# Changes to a minibinder against an Oceanidesulfovibrio CULT domain-containing protein

Target, the CULT domain-containing protein from Oceanidesulfovibrio: MTFDDQPCAHLRQLLEDADTPTAPPLDDVDYEDETETSDSGGNILRCRSCGHAITKASFRTQKGGRHCHVFCNPSGIVFEIGIFSAAPGAALTGQPSSEFTWFPEHSWRIAVCGSCLVHLGWIWSGPAGMFYGLVLNMLVEDS

Starting binder and first reference: QPSPESREEQARDLAKLLKRRLAQFGIVVDEKALEDVIRGNLKMEDVAKGLSPEQIEIFERYTSIVIRIYRFALYPAYSAQ

The predicted pose of the binder on its target:
Amino acid sequence: MTFDDQPCAHLRQLLEDADTPTAPPLDDVDYEDETETSDSGGNILRCRSCGHAITKASFRTQKGGRHCHVFCNPSGIVFEIGIFSAAPGAALTGQPSSEFTWFPEHSWRIAVCGSCLVHLGWIWSGPAGMFYGLVLNMLVEDS
Amino acid sequence: QPSPESREEQARDLAKLLKRRLAQFGIVVDEKALEDVIRGNLKMEDVAKGLSPEQIEIFERYTSIVIRIYRFALYPAYSAQ
């Protein structure tokens, strides 16, 4: 089945939904992260929905020579992802899957905010290791 | 096409995640019922019976988040391959 080139009308709605007010962030986090407030490694990138620390600027990296990748799924949702080597504030859920993988020879698992559970992206795993692809408009970088 | 088995496993894992988070707020819900809500086979209202208004708000917020993961993240990205 060929991918639909139709403009991803759902991007506007998804971005607007990402900005929709949510309940106050819940601070209970189910992982150990005593170092999330460290200045080492550059600015912290936080979940846009709740402010939970997700990753750091120093964890930015590339896949295929690029940090930023844009994909449009069959439902018309456009994801602009950045590649990160680590995302300590993210939680993983689901089983590894190769279905509709964006990166050949890699399987993916869903990555969510460890605090509020909103979708943040995926972890991709292959023979050479793993990396996170995080939806950039779901992150806010500290100054 | 995603395999039916893969989607069922993802729904089950999402139900486990949701159940664990809800329990932190004292909201105890059967995992199978949560799986059925995530898949659209059971209404949130039917599972939320007996919860306080505050608990209902928490239940609906997290359940809606997980439903969106199931509906959209299970088709994460497919540019023509």

Every structure and every effect on binding described here was predicted by computation, not measured.

## Valine in place of Phe72

The binder's Phe72, in helix 4, rested against the target's Ile77. Judged against the reference, this candidate's predicted hold was far firmer, and it became the reference. Valine kept that contact and added a backbone hydrogen bond to the target's Asn73, while binder Ala73 gained one to target Trp122. Losing the bulky ring may have let the backbone settle closer.

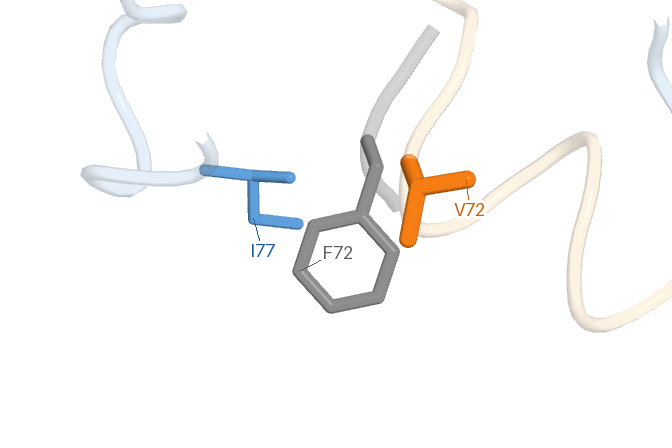
Valine (orange) in place of Phe72 (gray), beside the target's Ile77 (blue). Each close-up shows one of several predicted models, with close polar atoms joined by dashes; a bond that most other predictions lack is treated as absent in the text.

## Tyrosine in place of Arg21, leucine in place of Ile65

In helix 1, the binder's Arg21 hydrogen-bonded to the target's Ser115 backbone and lay against Leu117; Ile65, in helix 4, covered target Leu117 and Val118. With these changes, predicted affinity fell sharply. Tyrosine bonded to the target's Gly114 backbone instead, leucine kept only Val118, and binder Ala73 lost its bond to target Trp122. Either change could have been responsible.

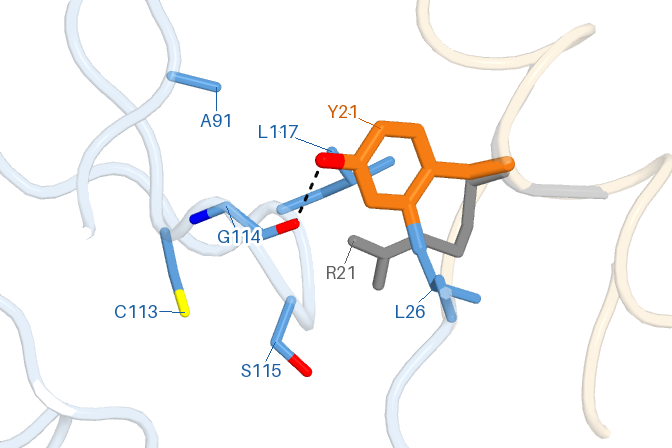
Tyrosine in place of Arg21, near target Gly114, Ser115 and Leu117.

## Lysine in place of Ser3, valine in place of Gln81

The binder's Ser3 hydrogen-bonded to target Glu99 through both backbone and side chain, while the terminal Gln81 grazed target Phe3. The candidate was predicted to associate less readily than the reference. The pose shifted, lysine only brushed Glu99, and valine found no lasting partner. Opposite charge apparently did not replace serine's short hydrogen bonds, though neither change was tested alone.

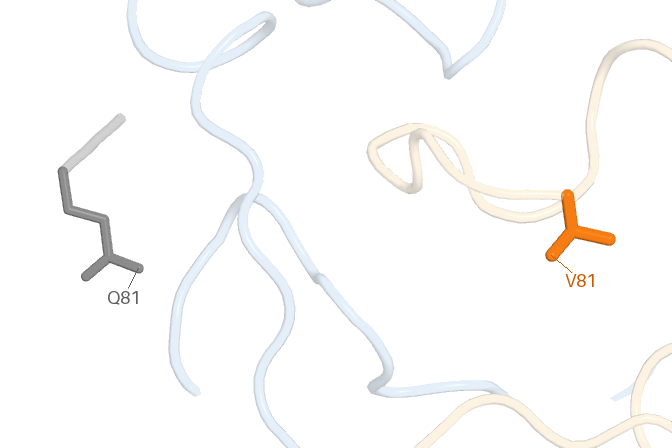
Valine in place of Gln81, with no target residue close enough to draw.

## Tyrosine in place of Ala77

In the binder's C-terminal loop, Ala77 touched target Asn73 and made backbone hydrogen bonds to Phe100 and Trp102. The modelled hold was looser than the reference's. Tyrosine lay against target Pro74 and Phe100 and kept the Phe100 bond, but lost the one to Trp102. A large ring may fit this stretch of loop less comfortably than a methyl group.

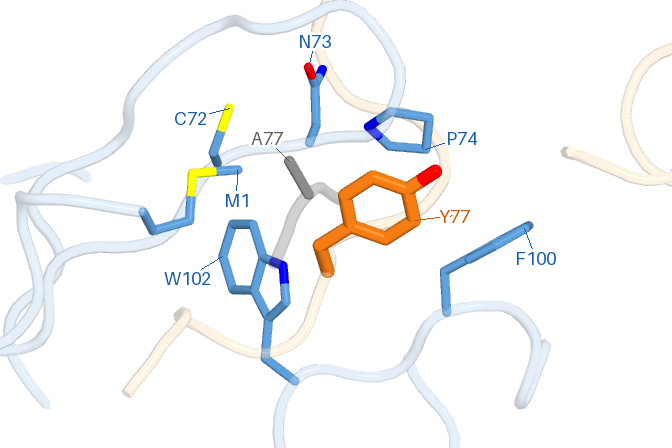
Tyrosine in place of Ala77, among target Asn73, Pro74, Phe100 and Trp102.

## Arginine in place of Pro2, glutamine in place of Pro76

The binder's Pro2 sat against target Phe100, and Pro76 nestled among target Trp102, Trp108, Trp122 and Trp124. Predicted affinity dropped steeply, and no reliable pose emerged. A rigid, nonpolar proline ring suits a tryptophan pocket better than flexible, polar glutamine, making Pro76 the likelier cause, although Pro2 could not be excluded.

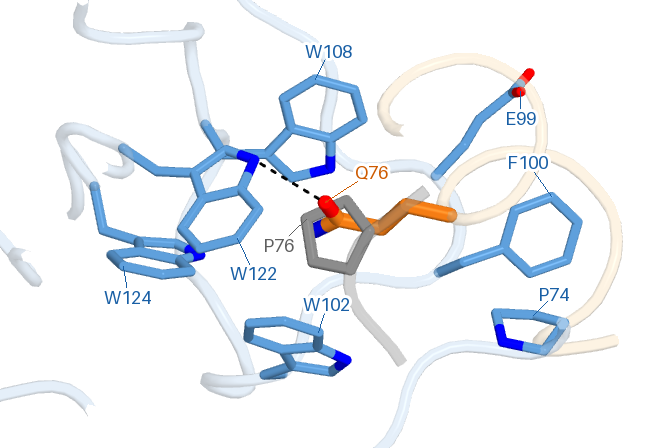
Glutamine in place of Pro76, with target Trp102, Trp108, Trp122 and Trp124.

## Isoleucine in place of Arg21

The binder's Arg21 reached the target's Ser115 backbone and leaned on Leu117. This candidate was predicted to associate far less readily, and could not be placed with confidence. Isoleucine is shorter and has no side-chain hydrogen-bond donor, so the loss probably reflected arginine's ability to reach the exposed backbone of this target loop.

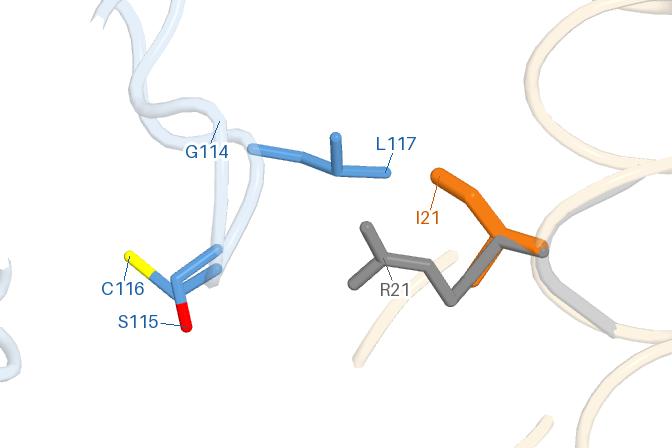
Isoleucine in place of Arg21, overlaid on the earlier pose near target Ser115 and Leu117.

## Phenylalanine in place of both Ile65 and Tyr78

The binder's Ile65 packed against target Leu117 and Val118, while Tyr78 skimmed target Phe100, Thr101 and Trp102. Against the reference, the computed hold was much looser. Phe65 kept both partners and added target Cys116, Phe78 remained peripheral, and the pose shifted. The contacts did not explain the loss, though the larger ring at 65 may have displaced the helix.

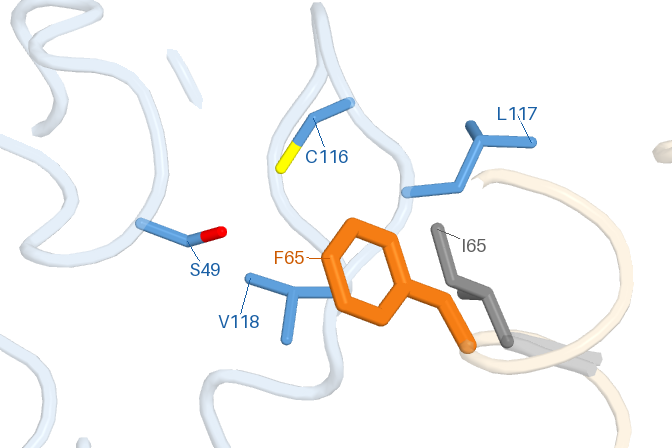
Phenylalanine in place of Ile65, against target Cys116, Leu117 and Val118.

## Serine in place of Leu14, threonine in place of Arg21

The binder's Leu14, in helix 1, scarcely reached target Thr93; Arg21 bonded to the target's Ser115 backbone. Expected affinity fell a long way, leaving no trustworthy pose. Threonine can donate a hydrogen bond but lacks arginine's reach. Since replacing Arg21 alone had been as damaging, little could be inferred about serine.

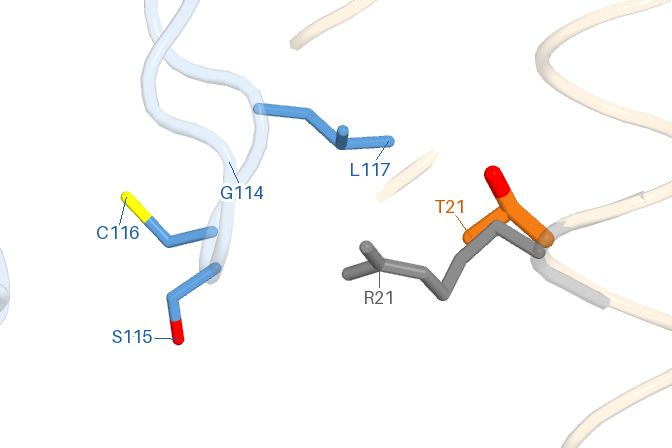
Threonine in place of Arg21, overlaid on the earlier pose near target Ser115 and Leu117.

## Phenylalanine in place of Leu14

The binder's Leu14 made only glancing contact with target Thr93. The candidate was predicted to associate less readily than the reference. Phenylalanine packed against target Thr93 and Ile110, so the added contact left the decline unexplained. The ring may have crowded the binder's own helices.

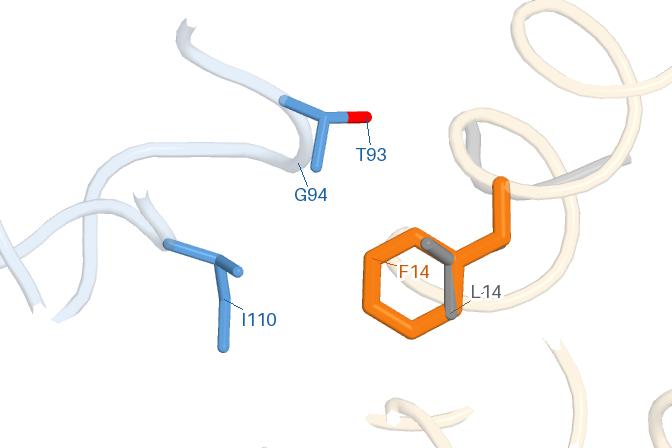
Phenylalanine in place of Leu14, near target Thr93, Gly94 and Ile110.

## Arginine in place of Ser6, alanine in place of Glu9

Early in helix 1, the binder's Ser6 hydrogen-bonded to target Glu99, and Glu9 brushed target Gln95. The predicted hold was looser than the reference's. Arginine merely grazed Glu99 and its surroundings, and alanine made no stable contact. The pose moved, costing binder Ser3 its backbone bond to Glu99 and binder Gln10 its bond to Gln95. Again, a long cation seemed a poor substitute for serine, although alanine may have contributed.

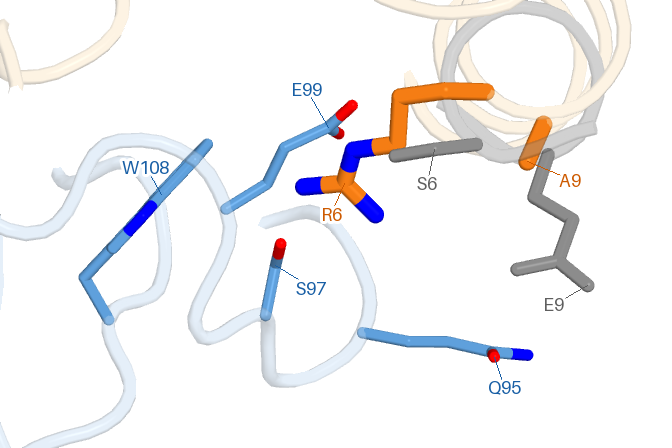
Arginine in place of Ser6 and alanine in place of Glu9, near target Gln95, Ser97, Glu99 and Trp108.

## Alanine in place of Asp13, proline in place of Ser79

The binder's Asp13 touched target Gly94 and hydrogen-bonded to Gln95, while Ser79, in the C-terminal loop, lay on target Phe71. Predicted affinity rose, and both changes entered the reference. Alanine kept only Gly94, and proline packed against target Trp102. Binder Gln10, Tyr78 and Ala80 gained packing on target Gln95, Phe100 and Phe71, respectively. Proline may have stiffened the loop, or alanine steadied the helix; their shares were not separated.

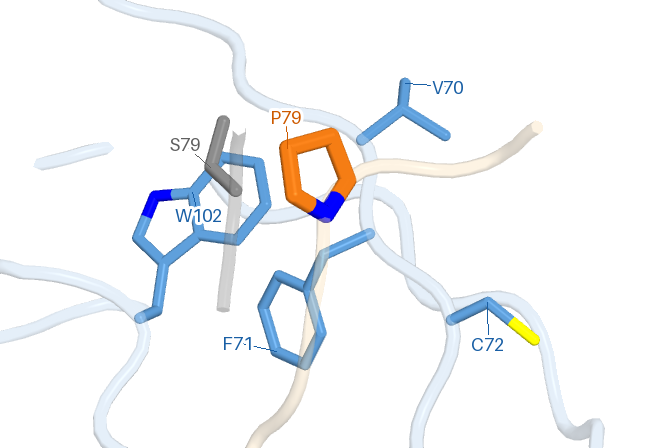
Proline in place of Ser79, near target Phe71 and Trp102.

## Tyrosine in place of Ile65, phenylalanine in place of Tyr75

The binder's Ile65 covered target Leu117 and Val118, and Tyr75 lay against target Pro74 and Phe100. This candidate was predicted to associate much less readily than the updated reference. Tyr65 retained only Val118, and Phe75 barely reached target Asn73 and Pro74. Thinner packing at either site could have accounted for the loss.

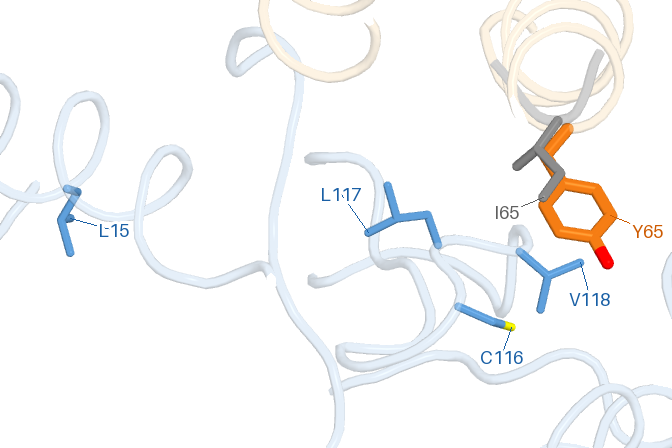
Tyrosine in place of Ile65, near target Cys116, Leu117 and Val118.

## Isoleucine in place of Arg21, alongside Ala13 and Pro79

In the updated reference, the binder's Arg21 still engaged the target's Ser115 backbone and Leu117. The modelled hold was far looser, and again no dependable pose was found. The changes at 13 and 79 apparently had not relieved the need for arginine's long polar side chain.

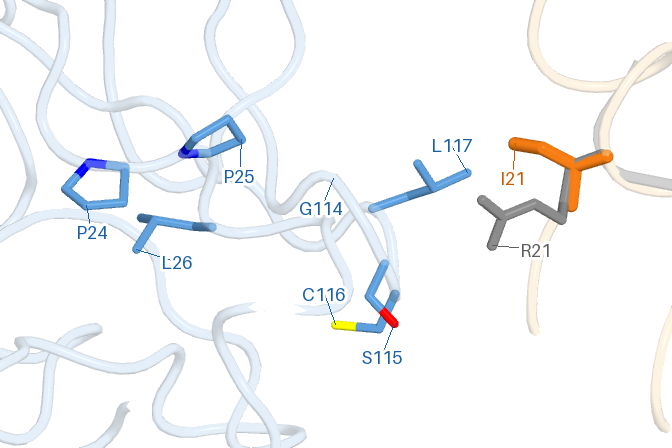
Isoleucine in place of Arg21, with target Gly114, Ser115, Cys116 and Leu117.

## Alanine in place of Ile65, tyrosine in place of Ala77

The binder's Ile65 sat on target Leu117 and Val118, and Ala77 on target Asn73 and Pro74. Computed affinity fell sharply. Ala65 hardly reached its partners; Tyr77 added target Cys72 and Phe100, but binder Tyr78 lost Phe100 and binder Ala73 lost its bond to target Trp122. Tyr77 alone had cost less in an earlier reference, suggesting that the missing bulk at 65 added to the damage.

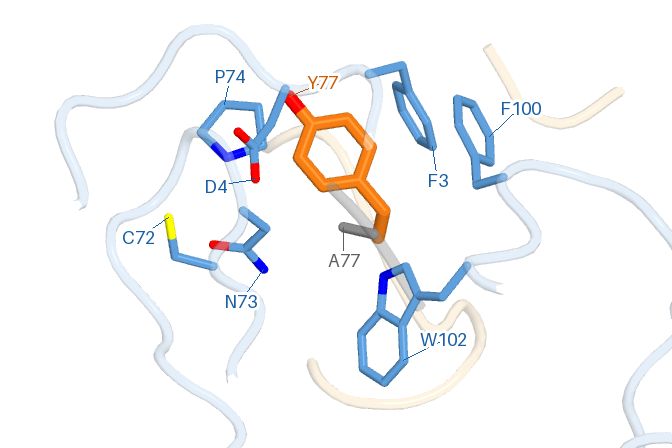
Tyrosine in place of Ala77, near target Cys72, Asn73, Pro74 and Phe100.

## Leucine in place of Tyr62, tyrosine in place of Ala77

The binder's Tyr62, in helix 4, lightly touched target Ala23, Cys116 and Leu117; Ala77 met target Asn73 and Pro74. The candidate was predicted to associate far less readily. Leucine packed on Leu117, and Tyr77 made backbone bonds to target Phe100 and Trp102. However, binder Gln10, Ile69 and Ala73 lost packing on target Gln95, Val112 and Ile110, respectively, which may have outweighed the local gains.

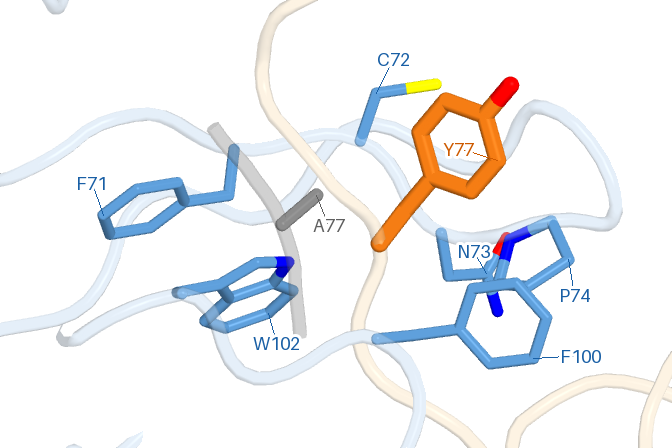
Tyrosine in place of Ala77, among target Phe71, Asn73, Pro74, Phe100 and Trp102.

## Methionine in place of Leu74, tyrosine in place of Ala77

Just beyond helix 4, the binder's Leu74 skimmed target Trp108 and Ile110, while Ala77 rested on target Asn73 and Pro74. The predicted hold was looser than the reference's. Methionine made only light contacts. Tyrosine formed backbone bonds to target Cys72 and Trp102, but binder Tyr78 lost its packing on target Phe100. The decline resembled that with Tyr77 alone, pointing tentatively to the tyrosine.

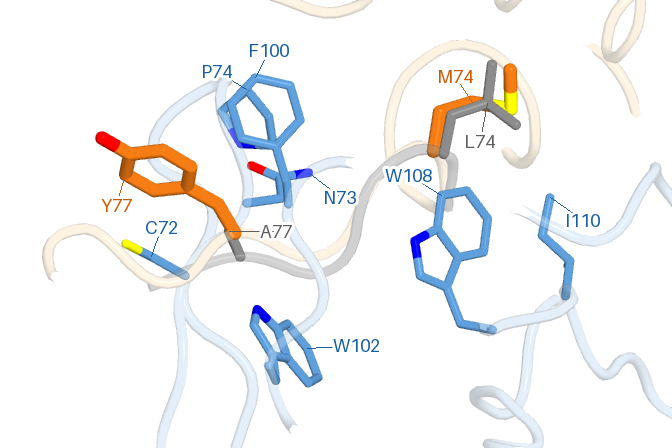
Methionine in place of Leu74 and tyrosine in place of Ala77, near target Asn73, Phe100, Trp102 and Ile110.

## Leucine in place of Val72, methionine in place of Leu74

The binder's Val72 touched target Ile77 and bonded through its backbone to Asn73; Leu74 grazed target Trp108 and Ile110. Predicted affinity rose substantially, and the candidate became the reference. Leu72 made backbone bonds to target Asn73 and Ser75. Met74 packed on Ile110 and bonded through its backbone to Trp122, taking over both roles from binder Ala73. Binder Tyr75, Ala77 and Arg21 gained bonds to target Asn73, Phe100 and Gly114, respectively. Together, the changes seemed to seat the loop better, but neither could be credited alone.

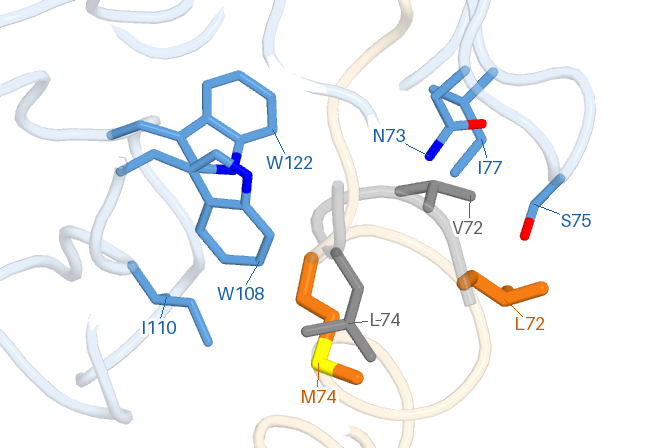
Leucine in place of Val72 and methionine in place of Leu74, near target Asn73, Ser75, Ile110 and Trp122.

## Lysine in place of Arg21, arginine in place of Ile69

The binder's Arg21 now bonded to the target's Gly114 and Ser115 backbones, and Ile69 packed on target Ile110 and His119. The candidate was predicted to associate far less readily, with no convincing pose. Lysine kept the charge but lacked arginine's broad, forked hydrogen-bonding group, while Arg69 brought charge to a largely nonpolar contact. Either might have been enough.

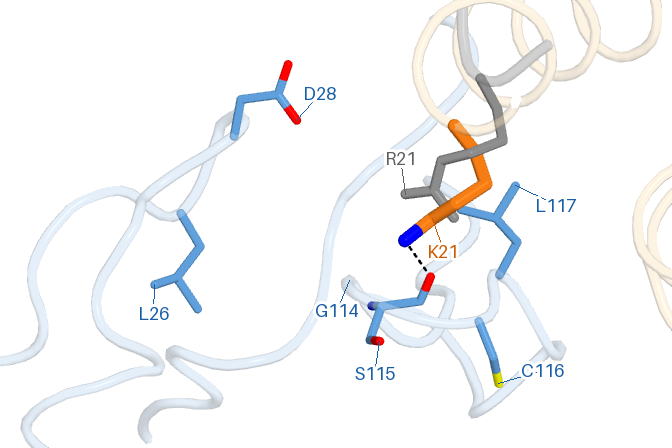
Lysine in place of Arg21, near target Asp28, Gly114, Ser115 and Leu117.

## What the predictions favored for this target

The best design carried Ala13, Leu72, Met74 and Pro79. Its interface was modelled confidently, and its predicted binding was far stronger than the starting binder's.

Best design: QPSPESREEQARALAKLLKRRLAQFGIVVDEKALEDVIRGNLKMEDVAKGLSPEQIEIFERYTSIVIRIYRLAMYPAYPAQ

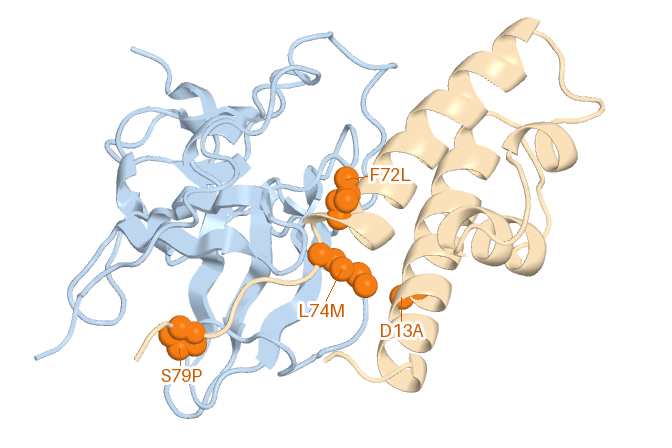
The final complex, with the target pale blue, the binder pale orange and the changed side chains as orange spheres.

The predictions favored a binder loop fitted closely to the target's aromatic pocket. Binder Pro76 sat among target Phe71, Phe100, Trp108, Trp122 and Trp124, flanked by Tyr75 and a small Ala77, with Pro79 against target Trp102. Much of the hydrogen bonding here came from the binder's backbone. Aliphatic residues were preferred to phenylalanine at binder position 72, most of all leucine paired with Met74.

At the target loop from Gly114 to His119, the predictions favored binder Arg21 for reaching the backbone, with Ile65 and Ile69 supplying nonpolar packing. Every candidate lacking Arg21 or Ile65 fared far worse, although only Arg21 was replaced alone. Near target Glu99 and Gln95, the preferred designs kept the short polar binder residues Ser3 and Ser6, along with Gln10.

The predictions argued against aromatic bulk at binder positions 14 and 77 and, from paired changes only, against long cations at 3, 6 or 69 and glutamine at 76. Added side-chain contacts were not by themselves a sign of stronger predicted binding.